# A minibinder against nitrogen regulatory protein P-II

The starting design was a 72-residue minibinder that laid two helices against its target, nitrogen regulatory protein P-II.

Starting binder: EEEEEKEFKKFLKQFEKIYNAYEDYKYEGEEPDELIYSFSFGGRTYTANLKDPSAELLLQRAFRLYMAWRSR

Target: MKKIEAIIKPFKLDEVKEALHEIGLQGITVTEAKGFGRQKGHTELYRGAEYVVDFLPKVKIELVIEDALVERAIEAIQQAAQTGRIGDGKIFVYAIEEAIRIRTGERGGDAI

This is the structural model for those sequences.
């Protein structure tokens, strides 16, 4: 059982949701995030002082799935979210020791 | 309903365009083709010059409106 955490560009969220839905994955959590990377670009003057660009918006998608679905989920997310540009994001895969449905106390695969 | 979806698709394309231009200019150091970017949402038009601090605010506003719309 694995947790998939994907950090993607915001305007790709709908495409990723649709791709996951097509492989039967519907229980996802979406979080607003802000990313900061190495800045190589322009710094502009404002009122004679240099100002620094802050963070870029990102979206974090989380889901917990059975091991058998992990590679399909990764492929679906990657293909839907990639643009070929820097900043397309990353996918992290975590081993999950236990999942527990709060309402029923079901555990493991029955809880996801 | 159908009209709202068309407006949202247009907004989404504008959001992507602003995002890419901002990233290219601020993070990749590329000179932009255009300096003035806009999006329209809910009958309002929001505009900023990429070289102004307001460009980040434009991007953040587009993001927040997108997320709010999707929560409905």

The first helix covered the target's Pro10, Phe11 and Leu56, offered acidic side chains to its Lys9 and Arg85, and reached its loop around His42. The second helix lay along the target's Asp54, Pro57, Glu32 and Leu13.

Every structure and binding effect here was computed, not measured. Each mutant was compared with the parent sequence, meaning the best binder up to that point.

## p.Asn20Asp/p.Lys26Phe/p.Pro53Asn

The computed verdict was that these mutations left binding about unchanged. Binder Asp20 formed salt bridges with the target's Lys9 and Arg85. Binder Phe26 traded a hydrogen bond to target Tyr51 for packing against it, and binder Asn53 reached the same ring. The added contacts brought no net benefit, so the parent sequence stayed.

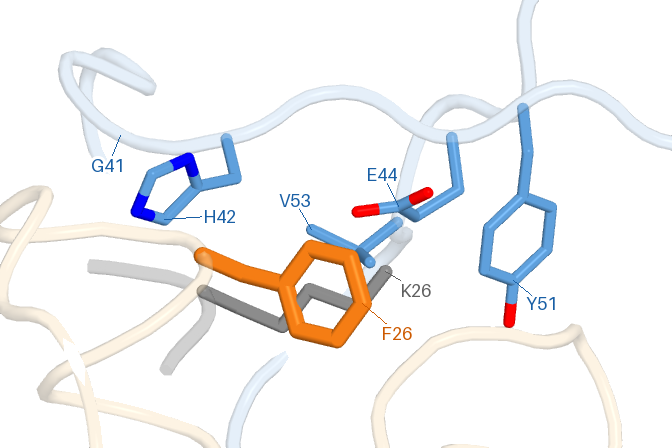
The binder's p.Lys26Phe is shown with the old side chain gray, the new one orange, and target residues including Glu44, Tyr51 and Val53 blue. Dashes in these pictures mark polar contacts in a single prediction; some don't hold up in repeat predictions, and the text doesn't count them.

## p.Asp24Glu/p.Lys51Tyr/p.Glu56Gln

Under these mutations, predicted affinity held steady. Binder Glu24 preserved the salt bridge to target Arg85, and position 51 made no lasting contact. Binder Gln56 removed a negative charge beside target Asp54 and hydrogen-bonded to the neighboring Phe55 backbone. Lost backbone bonds to the target's Gly41 and His42 may have offset that relief, and nothing was kept.

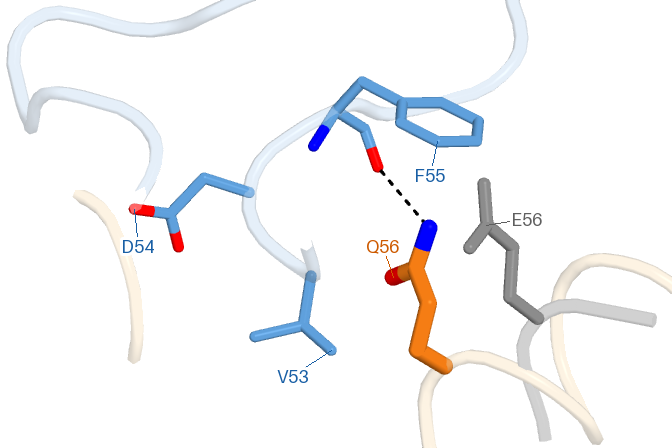
The binder's p.Glu56Gln is shown with target Val53, Asp54 and Phe55.

## p.Tyr25His/p.Gly29Tyr

This pair was predicted to leave binding much as it was. Binder Tyr25 had hydrogen-bonded to the target's His42 and Glu44, whereas neither new residue found a stable partner. Nearby backbone bonds to the target loop also disappeared, suggesting that this edge of the interface contributed little. The parent sequence stood.

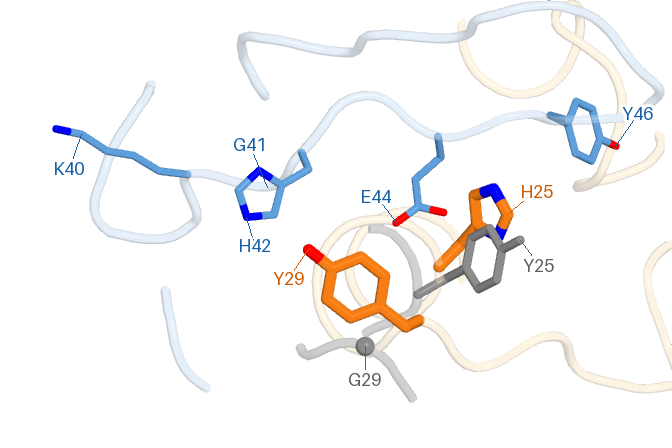
The binder's p.Tyr25His/p.Gly29Tyr is shown with target Lys40, Gly41, His42, Glu44 and Tyr46.

## p.Lys26Ser/p.Phe63Thr/p.Arg70His

Following these mutations, the modelled complex was less stable, and they were dropped. In the parent sequence, Lys26 had hydrogen-bonded to target Tyr51, Phe63 had covered the target patch around Pro10 and Pro57, and Arg70 had paired with target Asp14. The mutant could not be placed reliably, so the responsible change remained unknown.

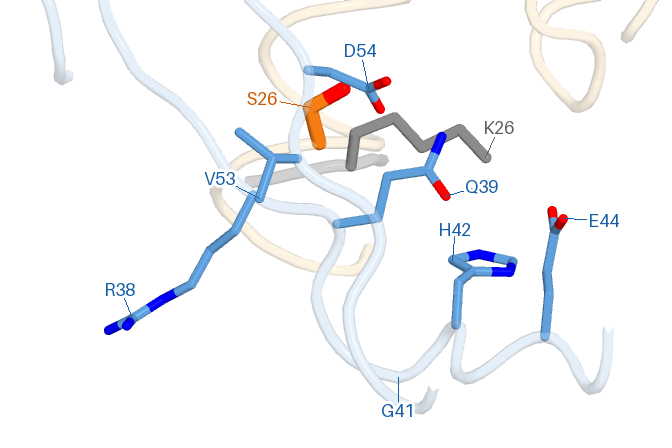
The binder's p.Lys26Ser is shown with target residues including Gly41, Glu44 and Val53.

## p.Glu23Arg/p.Tyr25Thr/p.Pro53Ile

In this variant, predicted recognition of the target was far poorer. No dependable binding geometry emerged, and the mutant was discarded. Binder Glu23 had formed a salt bridge with target Lys9, so arginine plausibly turned attraction into repulsion. The binder also lost the Tyr25 ring beside target His42 and the proline against target Tyr46.

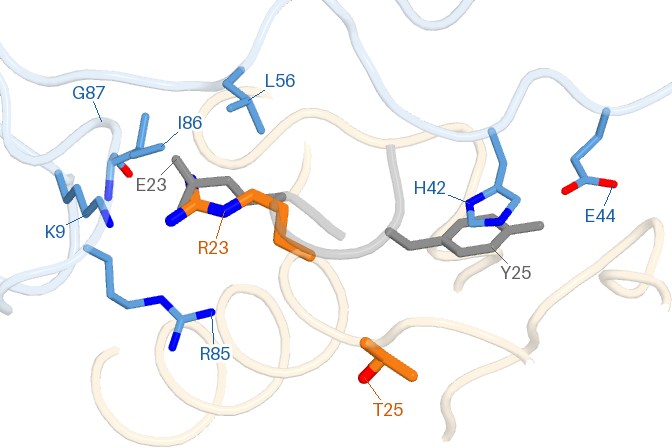
The binder's p.Glu23Arg/p.Tyr25Thr is overlaid on the earlier design's pose, near target Lys9, His42, Glu44 and Arg85.

## p.Phe15Gln/p.Glu16Tyr

The expectation from modelling was that this pair weakened binding. Binder Phe15 had rested on target Pro10, and binder Glu16 on target Phe11. A polar glutamine probably suited that hydrophobic patch poorly, although the mutant's placement was too uncertain to tell. Neither mutation was kept.

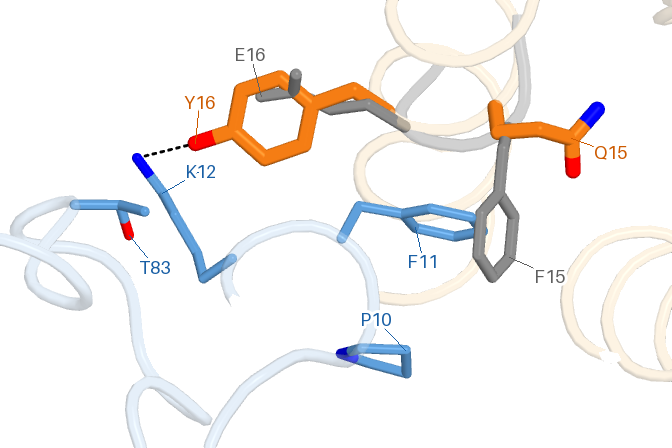
The binder's p.Phe15Gln/p.Glu16Tyr is shown with target Pro10, Phe11, Lys12 and Thr83.

## p.Tyr19Leu/p.Glu23Tyr/p.Asp52Glu

Under these mutations, computed affinity fell sharply, and the parent sequence stayed. Binder Tyr19 had nestled among the target's Lys9, Pro10, Phe11, Leu56 and Pro57, hydrogen-bonding to its Lys58 and Pro57 backbone. Leucine offered neither ring nor hydroxyl, and binder Tyr23 lacked the charge to pair with target Lys9. These seemed likelier causes than binder position 52, which had lacked a partner, but no trustworthy arrangement was available to check.

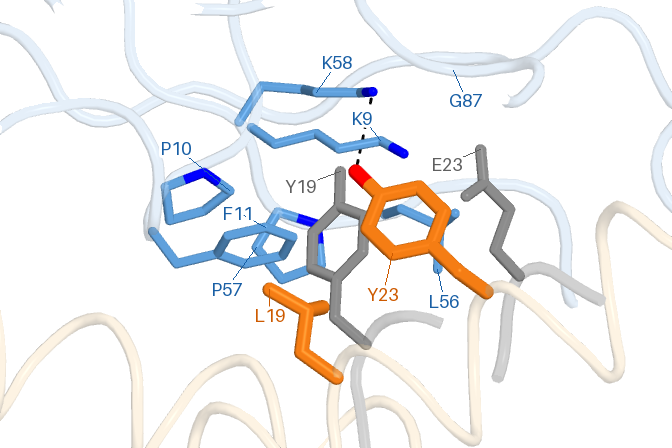
The binder's p.Tyr19Leu/p.Glu23Tyr is shown with target residues including Lys9, Phe11, Leu56 and Lys58.

## p.Ser40Thr/p.Glu56Gln/p.Arg70Leu

These mutations strengthened predicted binding, and the mutant became the parent sequence. Binder Leu70 stayed against target Leu13, giving up a salt bridge to target Asp14 but also removing a positive charge near target Lys17. Binder Gln56 again replaced a repulsion with a hydrogen bond to the target's Phe55 backbone, while position 40 remained off the interface. The binder's Phe15 and Tyr66 also gained contact with target Phe11. Relief of like-charge pairs may have helped, though no mutation was tested alone.

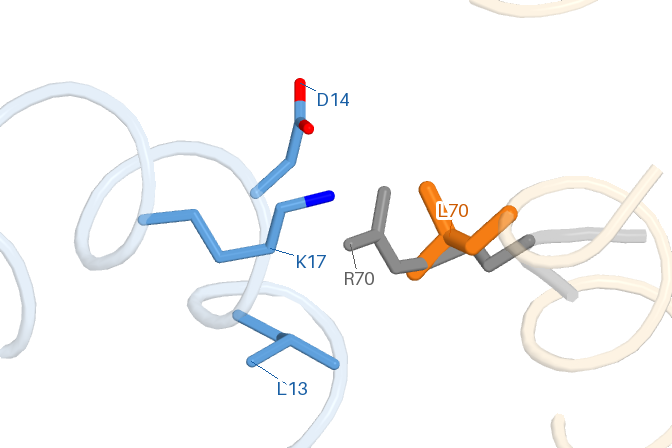
The binder's p.Arg70Leu is shown with target Leu13, Asp14 and Lys17.

## p.Leu12Thr/p.Phe63Ser

Following this pair, the complex was predicted to be more stable, and both mutations were carried forward. Each side chain actually touched less: binder Thr12 only grazed target Phe11, and binder Ser63 retained just target Pro57. Elsewhere, binder Glu23 gained a salt bridge to target Arg85, and binder Tyr66 a hydrogen bond to the target's Phe11 backbone. In this combination, smaller residues may have let the helices settle differently.

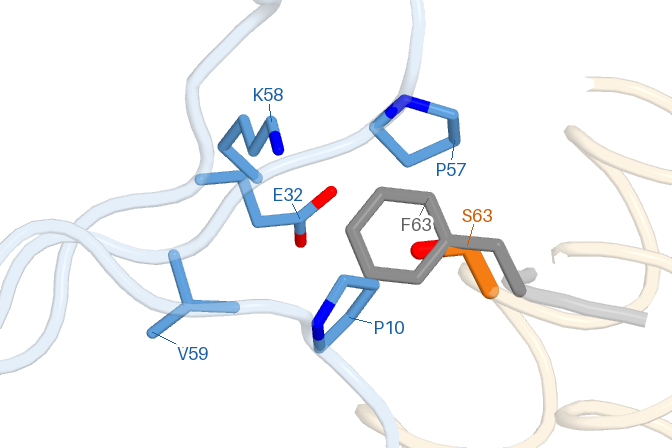
The binder's p.Phe63Ser is shown with target Pro10, Glu32, Pro57, Lys58 and Val59.

## p.Asn20Asp/p.Leu70Arg

In this variant, modelled recognition was much poorer, and the pair was rejected. Binder Asp20 gained salt bridges to the target's Lys9 and Arg85, and binder Arg70 regained its bridge to target Asp14. However, position 70 no longer touched target Leu13, and binder Tyr66 lost its bond to the target backbone. Since Asp20 had appeared in a neutral mutant, arginine was the stronger suspect.

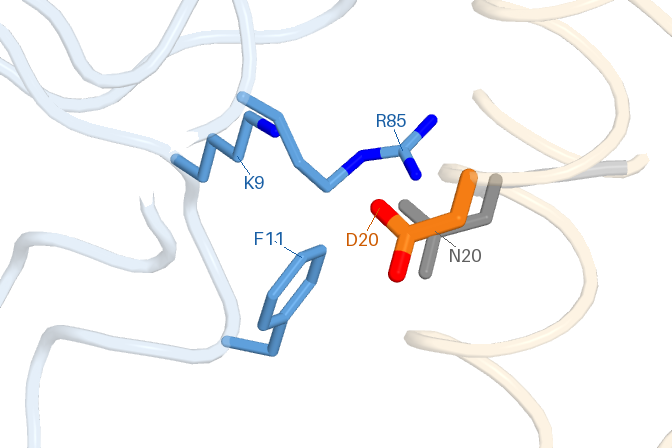
The binder's p.Asn20Asp is shown with target Lys9, Phe11 and Arg85.

## p.Phe15Trp/p.Leu59Lys/p.Leu70Phe

The prediction was that these mutations weakened binding, and none was retained. Binder Trp15 extended to target Pro57, and binder Phe70 to target Lys17. Binder Lys59 exchanged packing against target Pro57 for a salt bridge with target Asp54. Meanwhile, the binder's Tyr22 and Glu23 lost hold of target Leu56 and Arg85, respectively, perhaps because the extra bulk shifted the first helix.

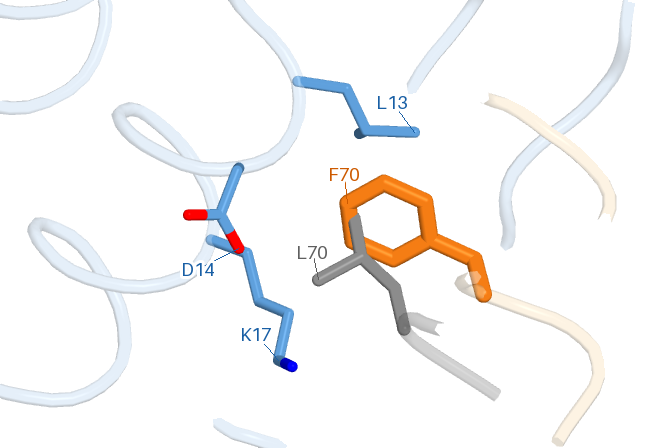
The binder's p.Leu70Phe is shown with target Leu13, Asp14 and Lys17.

## p.Thr12Leu/p.Gln56Glu

Under these two reversions, predicted affinity dropped steeply, so the parent sequence stood. Binder Leu12 leaned on target Phe11 again. Binder Glu56 kept the bond to the target's Phe55 backbone but put a negative charge back beside its Asp54. That repulsion may have contributed, as may the lost hydrogen bond from binder Tyr66 to target Phe11.

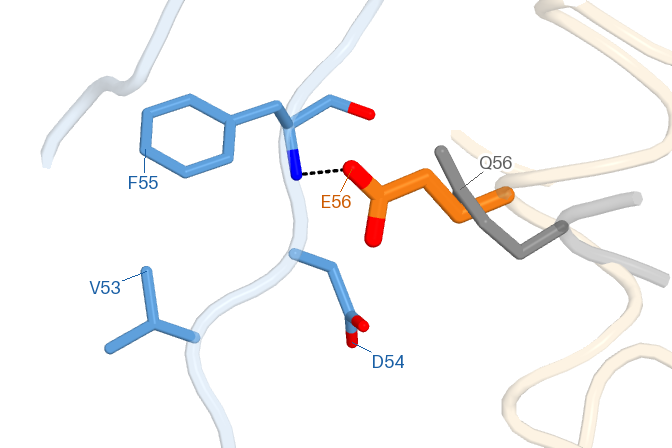
The binder's p.Gln56Glu is shown with target Val53, Asp54 and Phe55.

## p.Phe15Ile/p.Lys26Ile

This pair greatly weakened computed binding and was set aside. Binder Ile15 still reached target Phe11 but no longer its neighbor Pro10. Binder Ile26 moved against target Asp54, whose backbone lost its hydrogen bond from binder Tyr27. Either uncovering the proline or placing a greasy side chain beside an acid could have been costly.

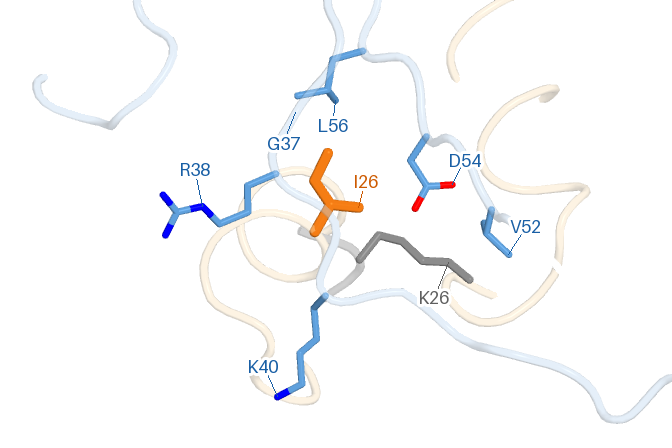
The binder's p.Lys26Ile is shown with target residues including Gly37, Lys40 and Asp54.

## p.Glu30Val/p.Tyr37Arg/p.Trp69Tyr

Following these mutations, the modelled complex was more stable, and this mutant became the parent sequence. None of the three positions held a lasting contact with the target, before or after. Elsewhere, the binder's Gln56, Ser63 and Arg64 gained packing against target Phe55, Pro10 and Glu32, respectively, while binder Met67 left target Leu13. An indirect adjustment was possible, but the contacts did not explain how these mutations helped.

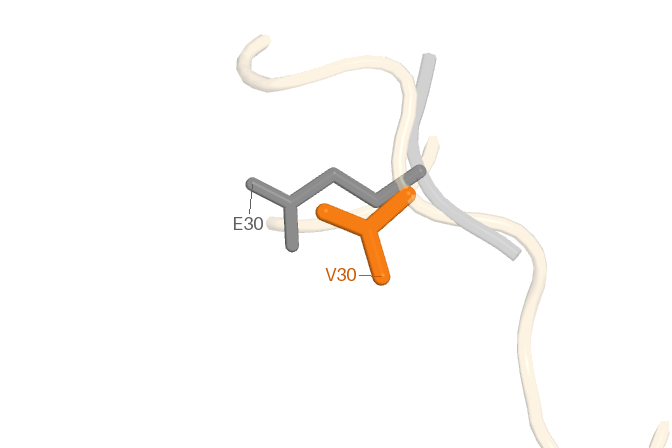
The binder's p.Glu30Val is shown with no target residue near enough to draw.

## p.Phe15Tyr/p.Leu70Phe

In this variant, recognition was expected to be far poorer, and both mutations were dropped. Binder Tyr15 held target Pro10 but lost target Phe11, while binder Phe70 again spread to target Lys17. The bond from binder Tyr66 to the target's Phe11 backbone vanished too. This end of the interface seemed to tolerate added size poorly.

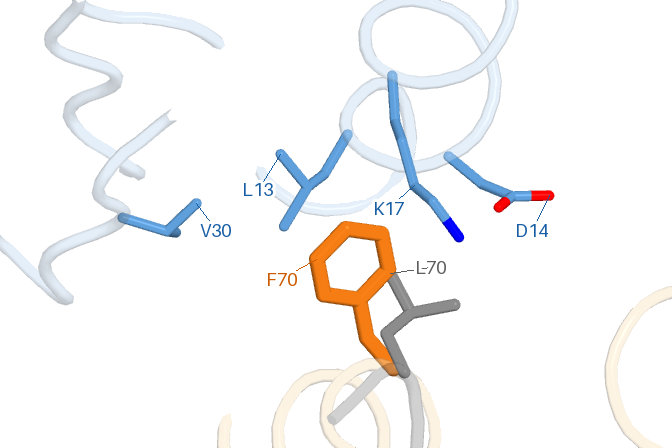
The binder's p.Leu70Phe is shown with target Leu13, Asp14, Lys17 and Val30.

## p.Leu59Ser/p.Gln60Glu/p.Met67Val

The calculated estimate was that these mutations weakened binding. Binder Glu60 gained a salt bridge with target Lys34, while binder Ser59 and Val67 still touched target Pro57 and Glu32, respectively. Those shorter side chains probably buried less surface, a loss that the new charge pair may not have repaid. The parent sequence was retained.

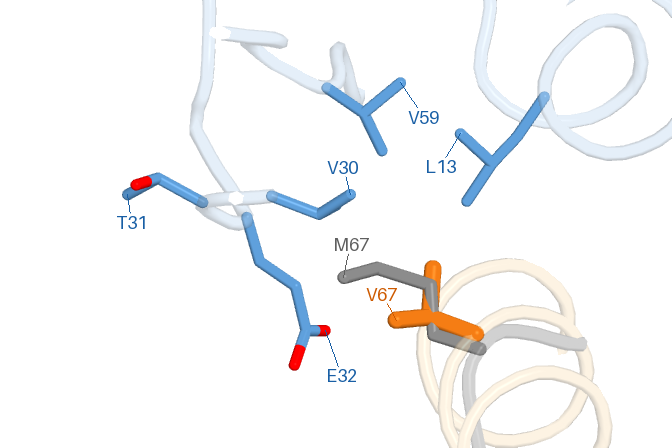
The binder's p.Met67Val is shown with target residues including Leu13, Glu32 and Val59.

## p.Asp24Glu/p.Leu35Pro/p.Arg64Asp

Under these mutations, modelled affinity stayed about level, and they were not adopted. Binder Glu24 maintained the pairing with target Arg85, and position 35 stayed clear of the target. Binder Asp64 replaced a salt bridge to target Glu32 with a like-charge encounter. New contacts, including a hydrogen bond from binder Gln60 to target Lys34, may have compensated.

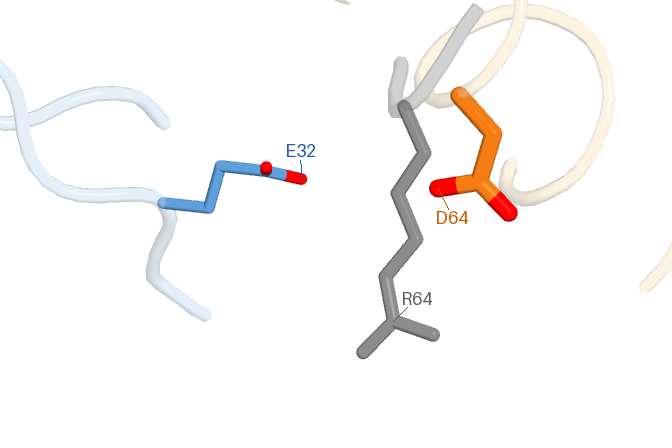
The binder's p.Arg64Asp is shown with target Glu32.

## p.Tyr27Phe/p.Arg64His

This pair left predicted binding essentially unchanged, and the parent sequence stayed. Without the hydroxyl, binder Phe27 lost hydrogen bonds to the target's Gly37 and Asp54 backbones, but its ring still lay against target Leu56. Binder His64 held target Glu32 through a hydrogen bond. Neither the hydroxyl nor the former salt bridge appeared essential.

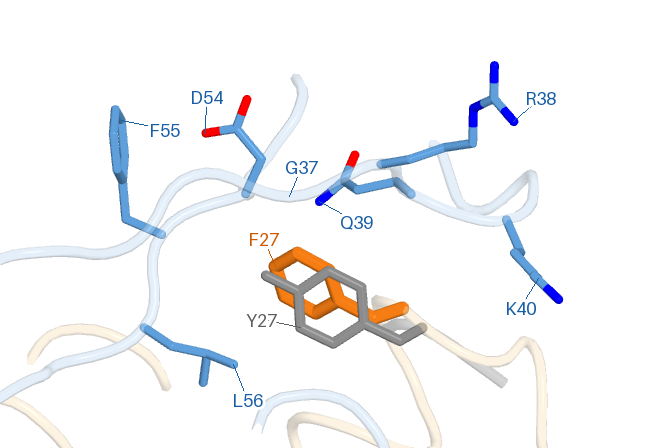
The binder's p.Tyr27Phe is shown with target residues including Gly37, Gln39, Asp54 and Leu56.

## The resulting design

The best design overall carried p.Leu12Thr/p.Glu30Val/p.Tyr37Arg/p.Ser40Thr/p.Glu56Gln/p.Phe63Ser/p.Trp69Tyr/p.Arg70Leu. It was predicted to bind far better than the starting design, with a confidently modelled interface.

Final binder: EEEEEKEFKKFTKQFEKIYNAYEDYKYEGVEPDELIRSFTFGGRTYTANLKDPSAQLLLQRASRLYMAYLSR

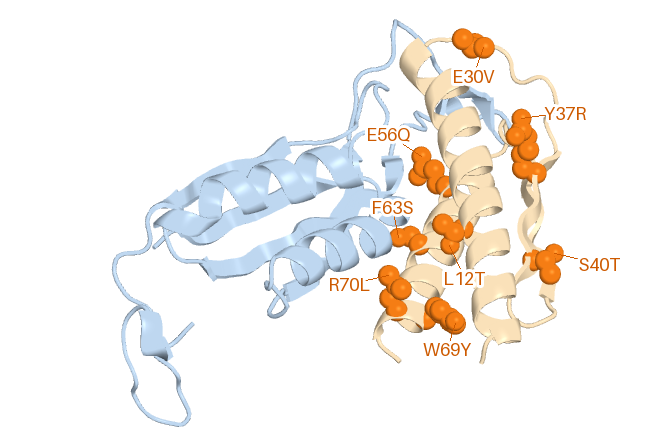
The whole final complex is shown with the target pale blue, the binder pale orange, and side chains that differ from the start as orange spheres.

## What this target wants from a binder

Because mutations always came in groups, the preferences at single positions remained inferences. On the binder's first helix, the predictions favored Phe15 and Tyr19 over the target's Pro10 and Phe11. Every mutant replacing binder Phe15 fared worse, even with another aromatic residue. They also favored acids at binder positions 23 and 24, facing the basic patch of target Lys9 and Arg85.

On the binder's second helix, the predictions favored neutral Gln56 near target Asp54, hydrophobic Leu59 on target Pro57, and medium-sized, aliphatic Leu70 on target Leu13. The binder's small Thr12 and Ser63 did well together, alongside a hydrogen bond from its Tyr66 to the target's Phe11 backbone. Binder positions 25 and 64, and the hydroxyl at 27, looked more forgiving.

The predictions argued against a positive charge at binder position 23, a return to acid at 56, polar residues at 59, and basic or aromatic residues at 70. They also gave little reason to chase salt bridges at the expense of hydrophobic fit, since several mutants gained a charge pair and were still predicted to bind more weakly.